The target was a DUF2493 domain-containing protein from Snodgrassella, possibly a single domain of it.

Target sequence: MNVIVCGGRDVSDDSFRRIVANALLFIHLGTPIDTLIDSGTSHGAVYLAREWAKVHNIQTQSFKALFNRYKGYCGHIRNKKMIDYALHHNAPKCGQNQVTLVVFKDKYSRGTKDIIKQAKQANIFVWIVDLENEAS

Its site combined a helical face, including R18, I19, N22, A23, F26 and L29, with a strand from V126 to V129 and the loop that followed. The binder was a 72-residue miniprotein.

Starting binder: QPAYSRTFKEYIREFIEEIEEVIPEADEATRERLEKAVDTLKEELEKNNLDKALAALIEVMLLVRRVRRRRR

Folding the sequences together gives this model.
Amino acid sequence: MNVIVCGGRDVSDDSFRRIVANALLFIHLGTPIDTLIDSGTSHGAVYLAREWAKVHNIQTQSFKALFNRYKGYCGHIRNKKMIDYALHHNAPKCGQNQVTLVVFKDKYSRGTKDIIKQAKQANIFVWIVDLENEAS
Amino acid sequence: QPAYSRTFKEYIREFIEEIEEVIPEADEATRERLEKAVDTLKEELEKNNLDKALAALIEVMLLVRRVRRRRR
Repeated sequence: MNVIVCGGRDVSDDSFRRIVANALLFIHLGTPIDTLIDSGTSHGAVYLAREWAKVHNIQTQSFKALFNRYKGYCGHIRNKKMIDYALHHNAPKCGQNQVTLVVFKDKYSRGTKDIIKQAKQANIFVWIVDLENEAS
Repeated sequence: QPAYSRTFKEYIREFIEEIEEVIPEADEATRERLEKAVDTLKEELEKNNLDKALAALIEVMLLVRRVRRRRR
């Protein structure tokens, strides 16, 4: 199965690191992750997920938004590339890869609505890791 | 298959129902550990403590995999 990871906060506490790691471990134990696809962010949940994948010898593929080319549309295009890659890269001859989207969401996350909409249109299951109700 | 989104908390509630059906299949030692881990998972989920709830969820999954393997 291929997993797309997006969203999250620029937080560094150990609780958040454990949440990212254990959410991905839960998914991996249920259905092994072959490739983790991410939005290329160098911090937060995306960075932690990429580091987690490296520790578990899981392949990673990052897709950055090209702001200088598409401005406000670059996130939408990047999201489409991630989904297309996850579904089709090294896919079976008569089908497509199994894909799940994992979204680390808080109340300020604006960039995740587009990827969730595209995932729904592509019949991709979406895991929401809701950070706004985290107990202090 | 319908495309849908789900929070981990919503899924964990449904998963607990499935696991409670597995508990009677375990040997006595594994059953006791599994019941305790599920109680912890329910408690931390009620507190909205996702960190501890996910940690308990991992323990439950490892115990369930042991039951299904029937090795110990």

The binder's short strand paired with the target's, F8 and Y11 from its first helix lay between the target's strand and helix, and its third helix covered the helical face. All structures and binding effects here come from computation, and none is an experimental result. Each step changed the best design so far, the incumbent, and was compared with it. Changes always refer to binder residues.

## Step 1: N49R and M61K

Binder N49 grazed target E134, while M61 rested on target F26 and L29. The pair was predicted to strengthen binding and became the incumbent. R49 made no lasting contact, but K61 kept both of methionine's partners, probably because lysine's carbon chain can cover a greasy surface while its charge stays in water. New hydrogen bonds joined binder N48, D51 and R65 to target N133, N22 and L29, respectively. Neither change could be credited alone.

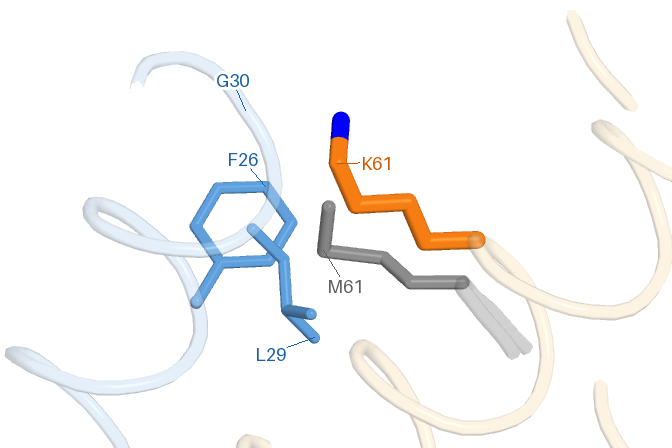
M61K beside target F26, L29 and G30, with the old side chain gray, the new one orange and target residues blue. Each close-up shows one of several predicted models, with close polar atoms joined by dashes; the text counts only contacts that most of the models share.

## Step 2: Y4H and L57F

Binder Y4 shared a backbone hydrogen bond with target V126, and L57 touched target F26. These changes were predicted to be severely damaging. H4 added a hydrogen bond to target N123 and F57 still met F26, but binder K61 left target L29 and binder D51 lost its bond to target S15. The bulkier ring may have crowded the third helix.

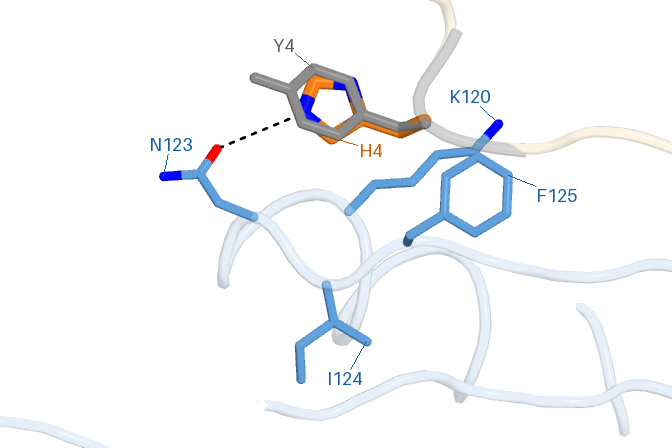
Y4H with target K120, N123, I124 and F125.

## Step 3: R6I and L57A

Binder R6 leaned on target F125 and paired through its backbone with V126 and I128; L57 met target F26. The changes were predicted to be tolerated, with no gain to displace the incumbent. I6, a strand-friendly residue, kept the pairing and reached target W127. Binder I12 and F15 joined A57 on target F26 while binder F8 lost that contact, suggesting that neighbors repacked around the smaller side chain.

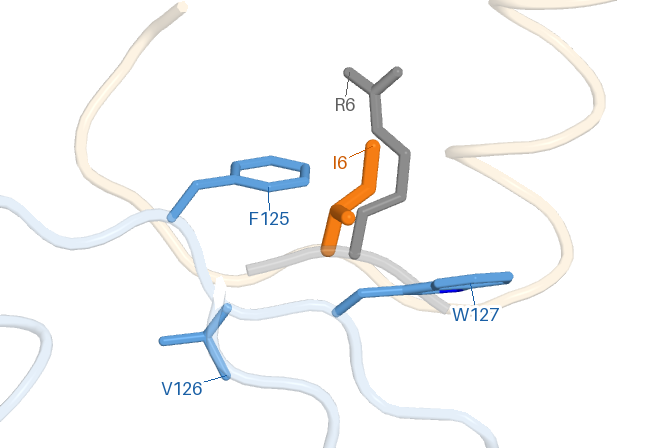
R6I near target F125, V126 and W127.

## Step 4: R6I and I58S

The same R6 change came with one at binder I58, which covered target N22, L25 and F26. Predicted binding was essentially unchanged, and the incumbent stayed. I6 again reached target W127, whereas S58 only skimmed the helix. Either the isoleucine at 58 was dispensable or I6 offset its loss.

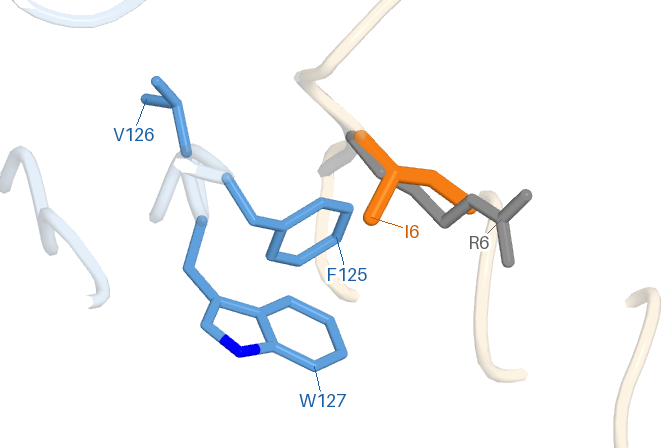
R6I against target F125, V126 and W127.

## Step 5: T7V and L54R

Binder T7 lay against target I128, and L54 against target I19, N22 and A23. Together the changes were predicted to weaken binding greatly. No reliable bound arrangement emerged. Arginine would bring bulk and charge into a largely nonpolar patch, and valine removed a hydroxyl, so either could have been responsible.

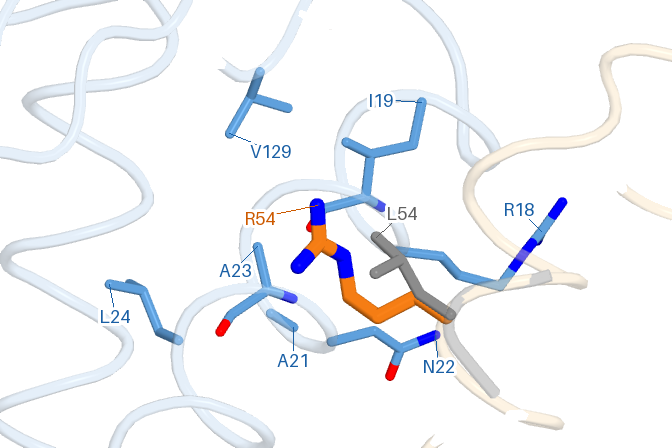
L54R, overlaid on the incumbent's pose, near target R18, I19, N22 and A23.

## Step 6: F8Q and K9M

Binder F8 nestled among target A23, F26, I27, W127 and V129, with a backbone bond to I128; K9 had no consistent partner. This pair was predicted to be highly damaging. The model could not place the binder with confidence, plausibly because polar glutamine was a poor substitute for a ring in that hydrophobic pocket.

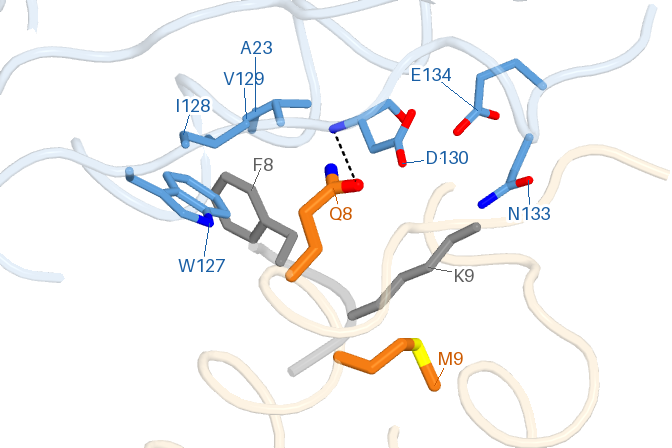
F8Q and K9M near target A23, W127, I128, V129 and D130.

## Step 7: R6Y and N48H

Binder R6 lay on target F125, and N48 hydrogen-bonded to the backbone of target N133. The variant was predicted to weaken binding. Y6 reached target W127, as isoleucine had, while H48 traded N133 for a backbone bond with target A135. The altered loop contact may have been the cost, though the ring at 6 could also have mattered.

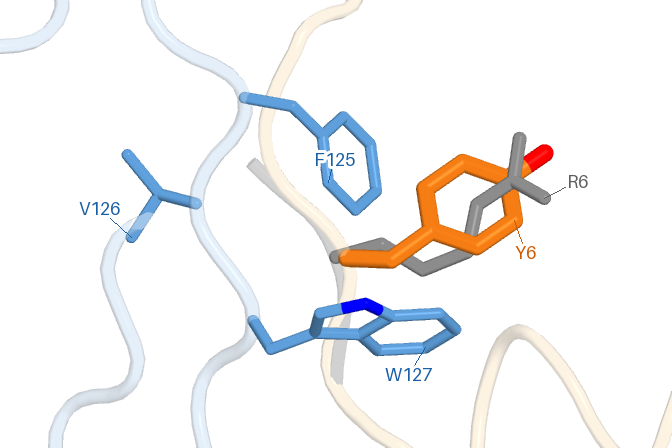
R6Y with target F125, V126 and W127.

## Step 8: D51N and L62V

Binder D51 formed a salt bridge with target R18 and hydrogen bonds with S15 and N22; L62 brushed target L29. The prediction was that these changes were damaging. N51 still touched R18 and bonded to N22, but the salt bridge and S15 bond disappeared, and V62 fell short of the target. Losing the negative charge beside an arginine was the likeliest explanation.

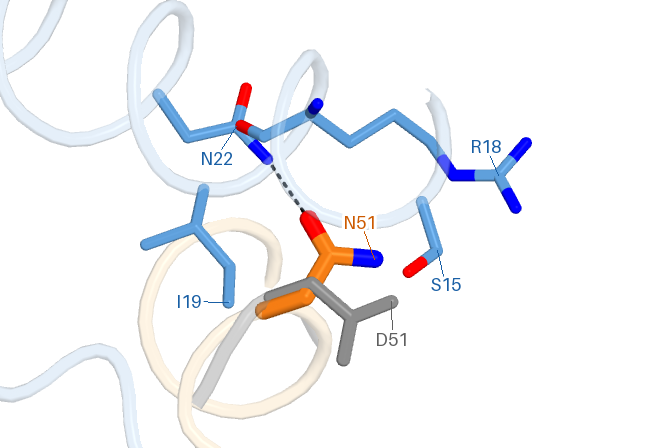
D51N among target S15, R18, I19 and N22.

## Step 9: Y4V and N48S

Binder Y4 held target V126 by its backbone, and N48 engaged target N133. This combination was predicted to be tolerated but did not replace the incumbent. V4 kept the backbone bond and touched target K120, while S48 barely reached the target loop. Apparently neither original side chain was essential.

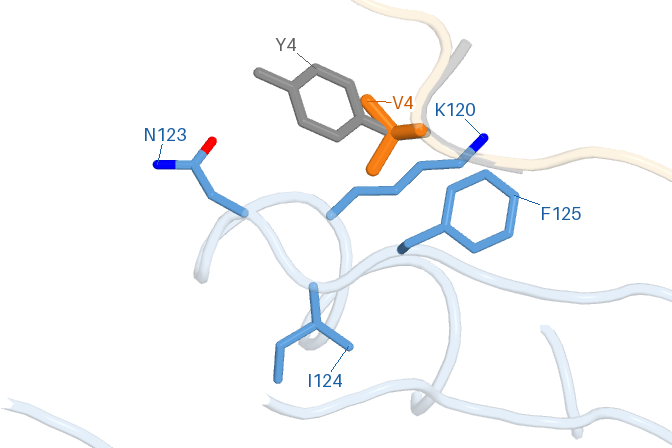
Y4V near target K120, N123, I124 and F125.

## Step 10: Y4K and Y11H

Alongside Y4 and its bond to target V126, this step altered binder Y11, which spanned target F26 and W127. It was predicted to weaken binding. K4 retained the backbone bond, but H11 touched only W127, and binder F15 picked up F26. A smaller, more polar ring probably covered the two aromatics less well; lysine near target K120 may also have been unfavorable.

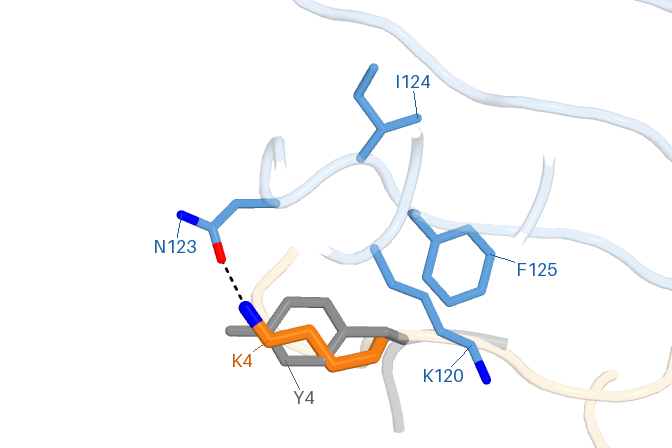
Y4K beside target K120, N123, I124 and F125.

## Step 11: F8I and I58Y

Binder F8 filled the pocket between the target's helix and strand, and I58 sat on target N22, L25 and F26. The changes were predicted to be very damaging. No trustworthy complex resulted. Branched isoleucine may have filled the pocket poorly despite being hydrophobic, or tyrosine may have been too large against the helix.

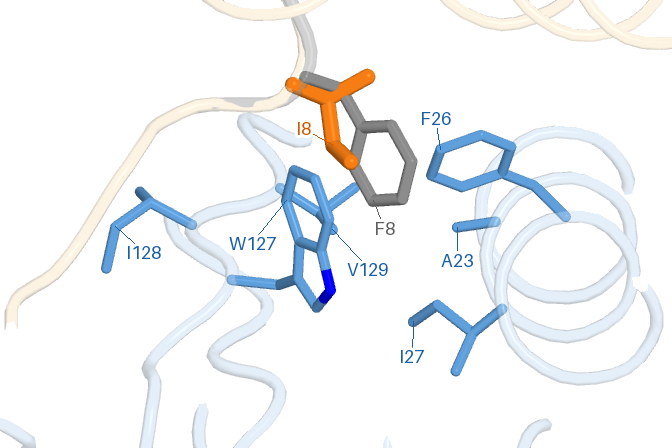
F8I among target A23, F26, I27, W127, I128 and V129.

## Step 12: Y4L and L50K

Binder Y4 paired with target V126, while L50 rested on target I19. These substitutions were predicted to weaken binding sharply. L4 touched target N123, and K50 kept I19, reached D130 and bonded to the backbone of E132. However, binder N48, D51 and R65 each lost a hydrogen bond, so accommodating lysine may have disturbed the wider interface.

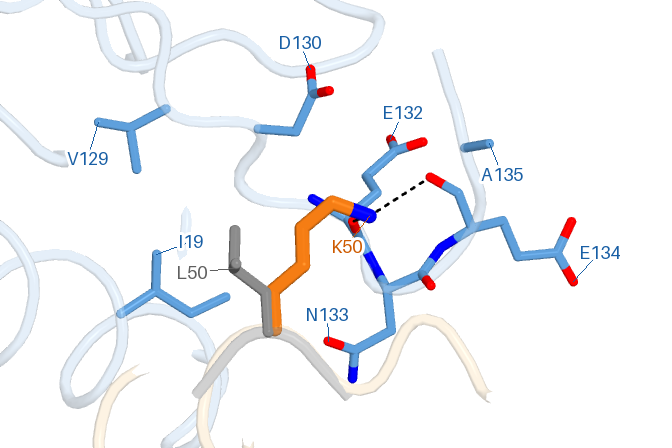
L50K near target I19, D130, E132, N133 and E134.

## Step 13: L50V and L57P

Both leucines belonged to the binder's third helix, L50 touching target I19 and L57 target F26. Replacing them was predicted to be strongly damaging. The binder's position became uncertain. Proline lacks the backbone hydrogen that a helix needs, making it the likelier cause, although valine also favors helices less than leucine does.

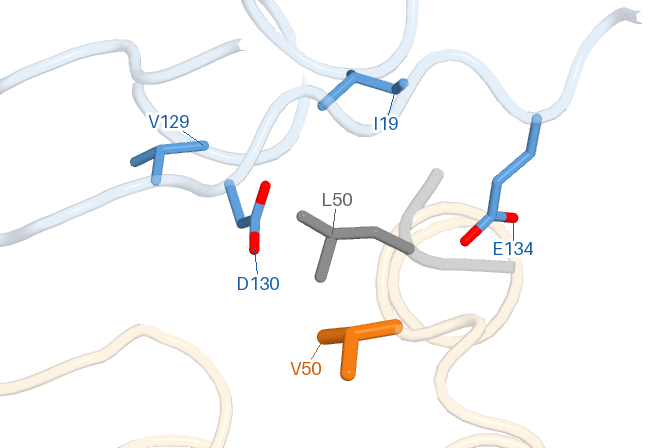
L50V with target I19, V129, D130 and E134.

## Step 14: Y4E and R49M

Binder Y4 bonded to target V126, whereas R49 had no regular partner. The pair was predicted to weaken binding. E4 kept its backbone bond and touched target F125, and M49 grazed target A135. The three hydrogen bonds gained in step 1 vanished, hinting that arginine had helped indirectly, though the contacts did not show how.

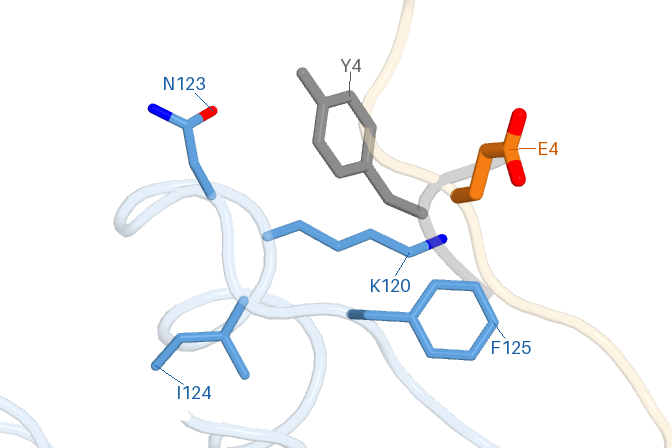
Y4E near target K120, N123, I124 and F125.

## Step 15: T7V and N48Q

Binder T7 contacted target I128, and N48 bonded to target N133. A large weakening of binding was predicted. No dependable pose was found, just as when T7V appeared in step 5. That repetition suggested the threonine hydroxyl mattered, but T7V was never tested alone.

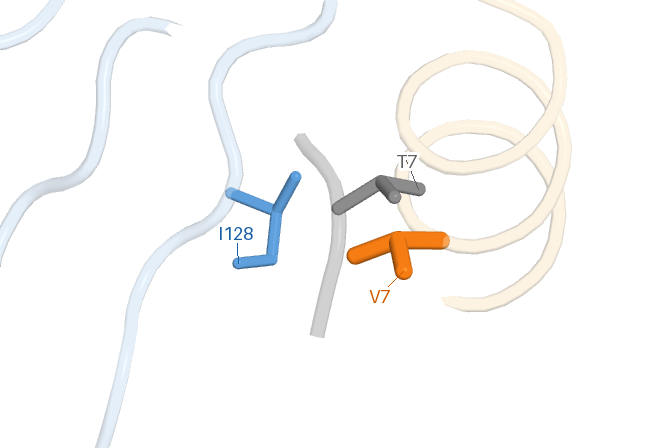
T7V, overlaid on the incumbent's pose, beside target I128.

## Step 16: S5K and L50G

Binder S5 hydrogen-bonded to target K120 and touched V126; L50 lay on target I19. These changes were predicted to be advantageous and became the new incumbent. K5 kept only V126. G50 gave up I19 but bonded through its backbone to target E132 and N133, while binder T7 and F8 gained hydrogen bonds to target D130. Removing the side chain probably let the target's loop settle closer, although K5's contribution was not separated.

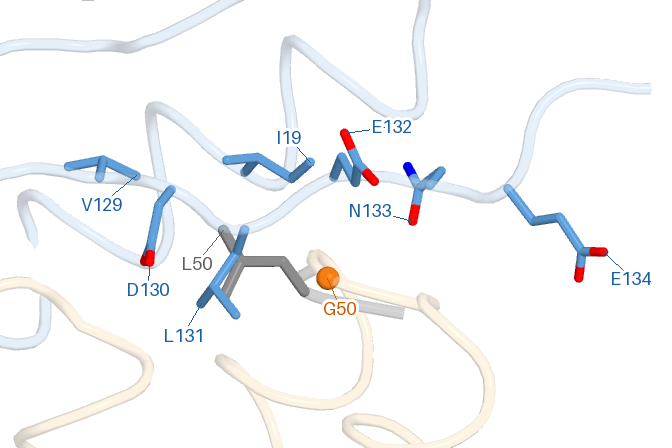
L50G near target I19 and the loop from D130 to E134.

## What the target wanted

The best design came from step 16 and carried S5K, N49R, L50G and M61K. It was predicted to bind far more strongly than the starting design, with a confidently modelled interface.

Final binder: QPAYKRTFKEYIREFIEEIEEVIPEADEATRERLEKAVDTLKEELEKNRGDKALAALIEVKLLVRRVRRRRR

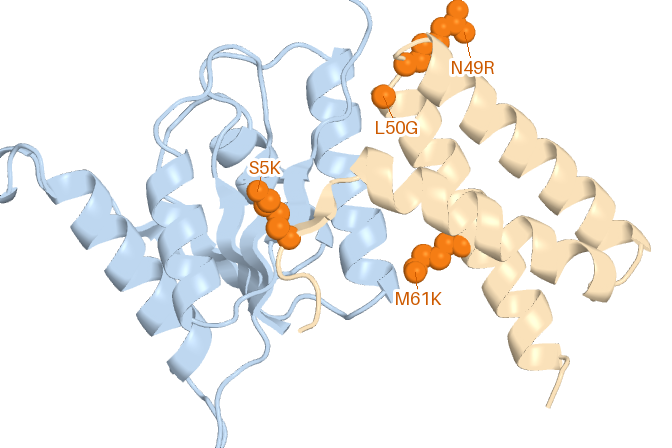
The final complex, with the target pale blue, the binder pale orange and side chains that differ from the start as orange spheres.

Because changes came in pairs, each preference remained an inference. The predictions favored backbone pairing of binder positions 4, 6 and 8 with target V126 and I128, and threonine at 7 to bond with target D130. They favored phenylalanine at binder 8 in the hydrophobic pocket and tyrosine at 11 across target F26 and W127.

On the binder's third helix, they favored glycine at 50 beside the target loop, aspartate at 51 facing target R18, leucine at 54 over target I19 and A23, and lysine at 61 along target F26 and L29. Arginine at 49 was worth retaining. Valine at 4, isoleucine at 6, serine at 48 and small residues at 57 or 58 were tolerated in the pairs tried.

The predictions argued against replacing binder T7 or F8, neutralizing D51, putting lysine at 50 or arginine at 54, placing aromatic rings at 57 or 58, and introducing proline into the middle of the helix.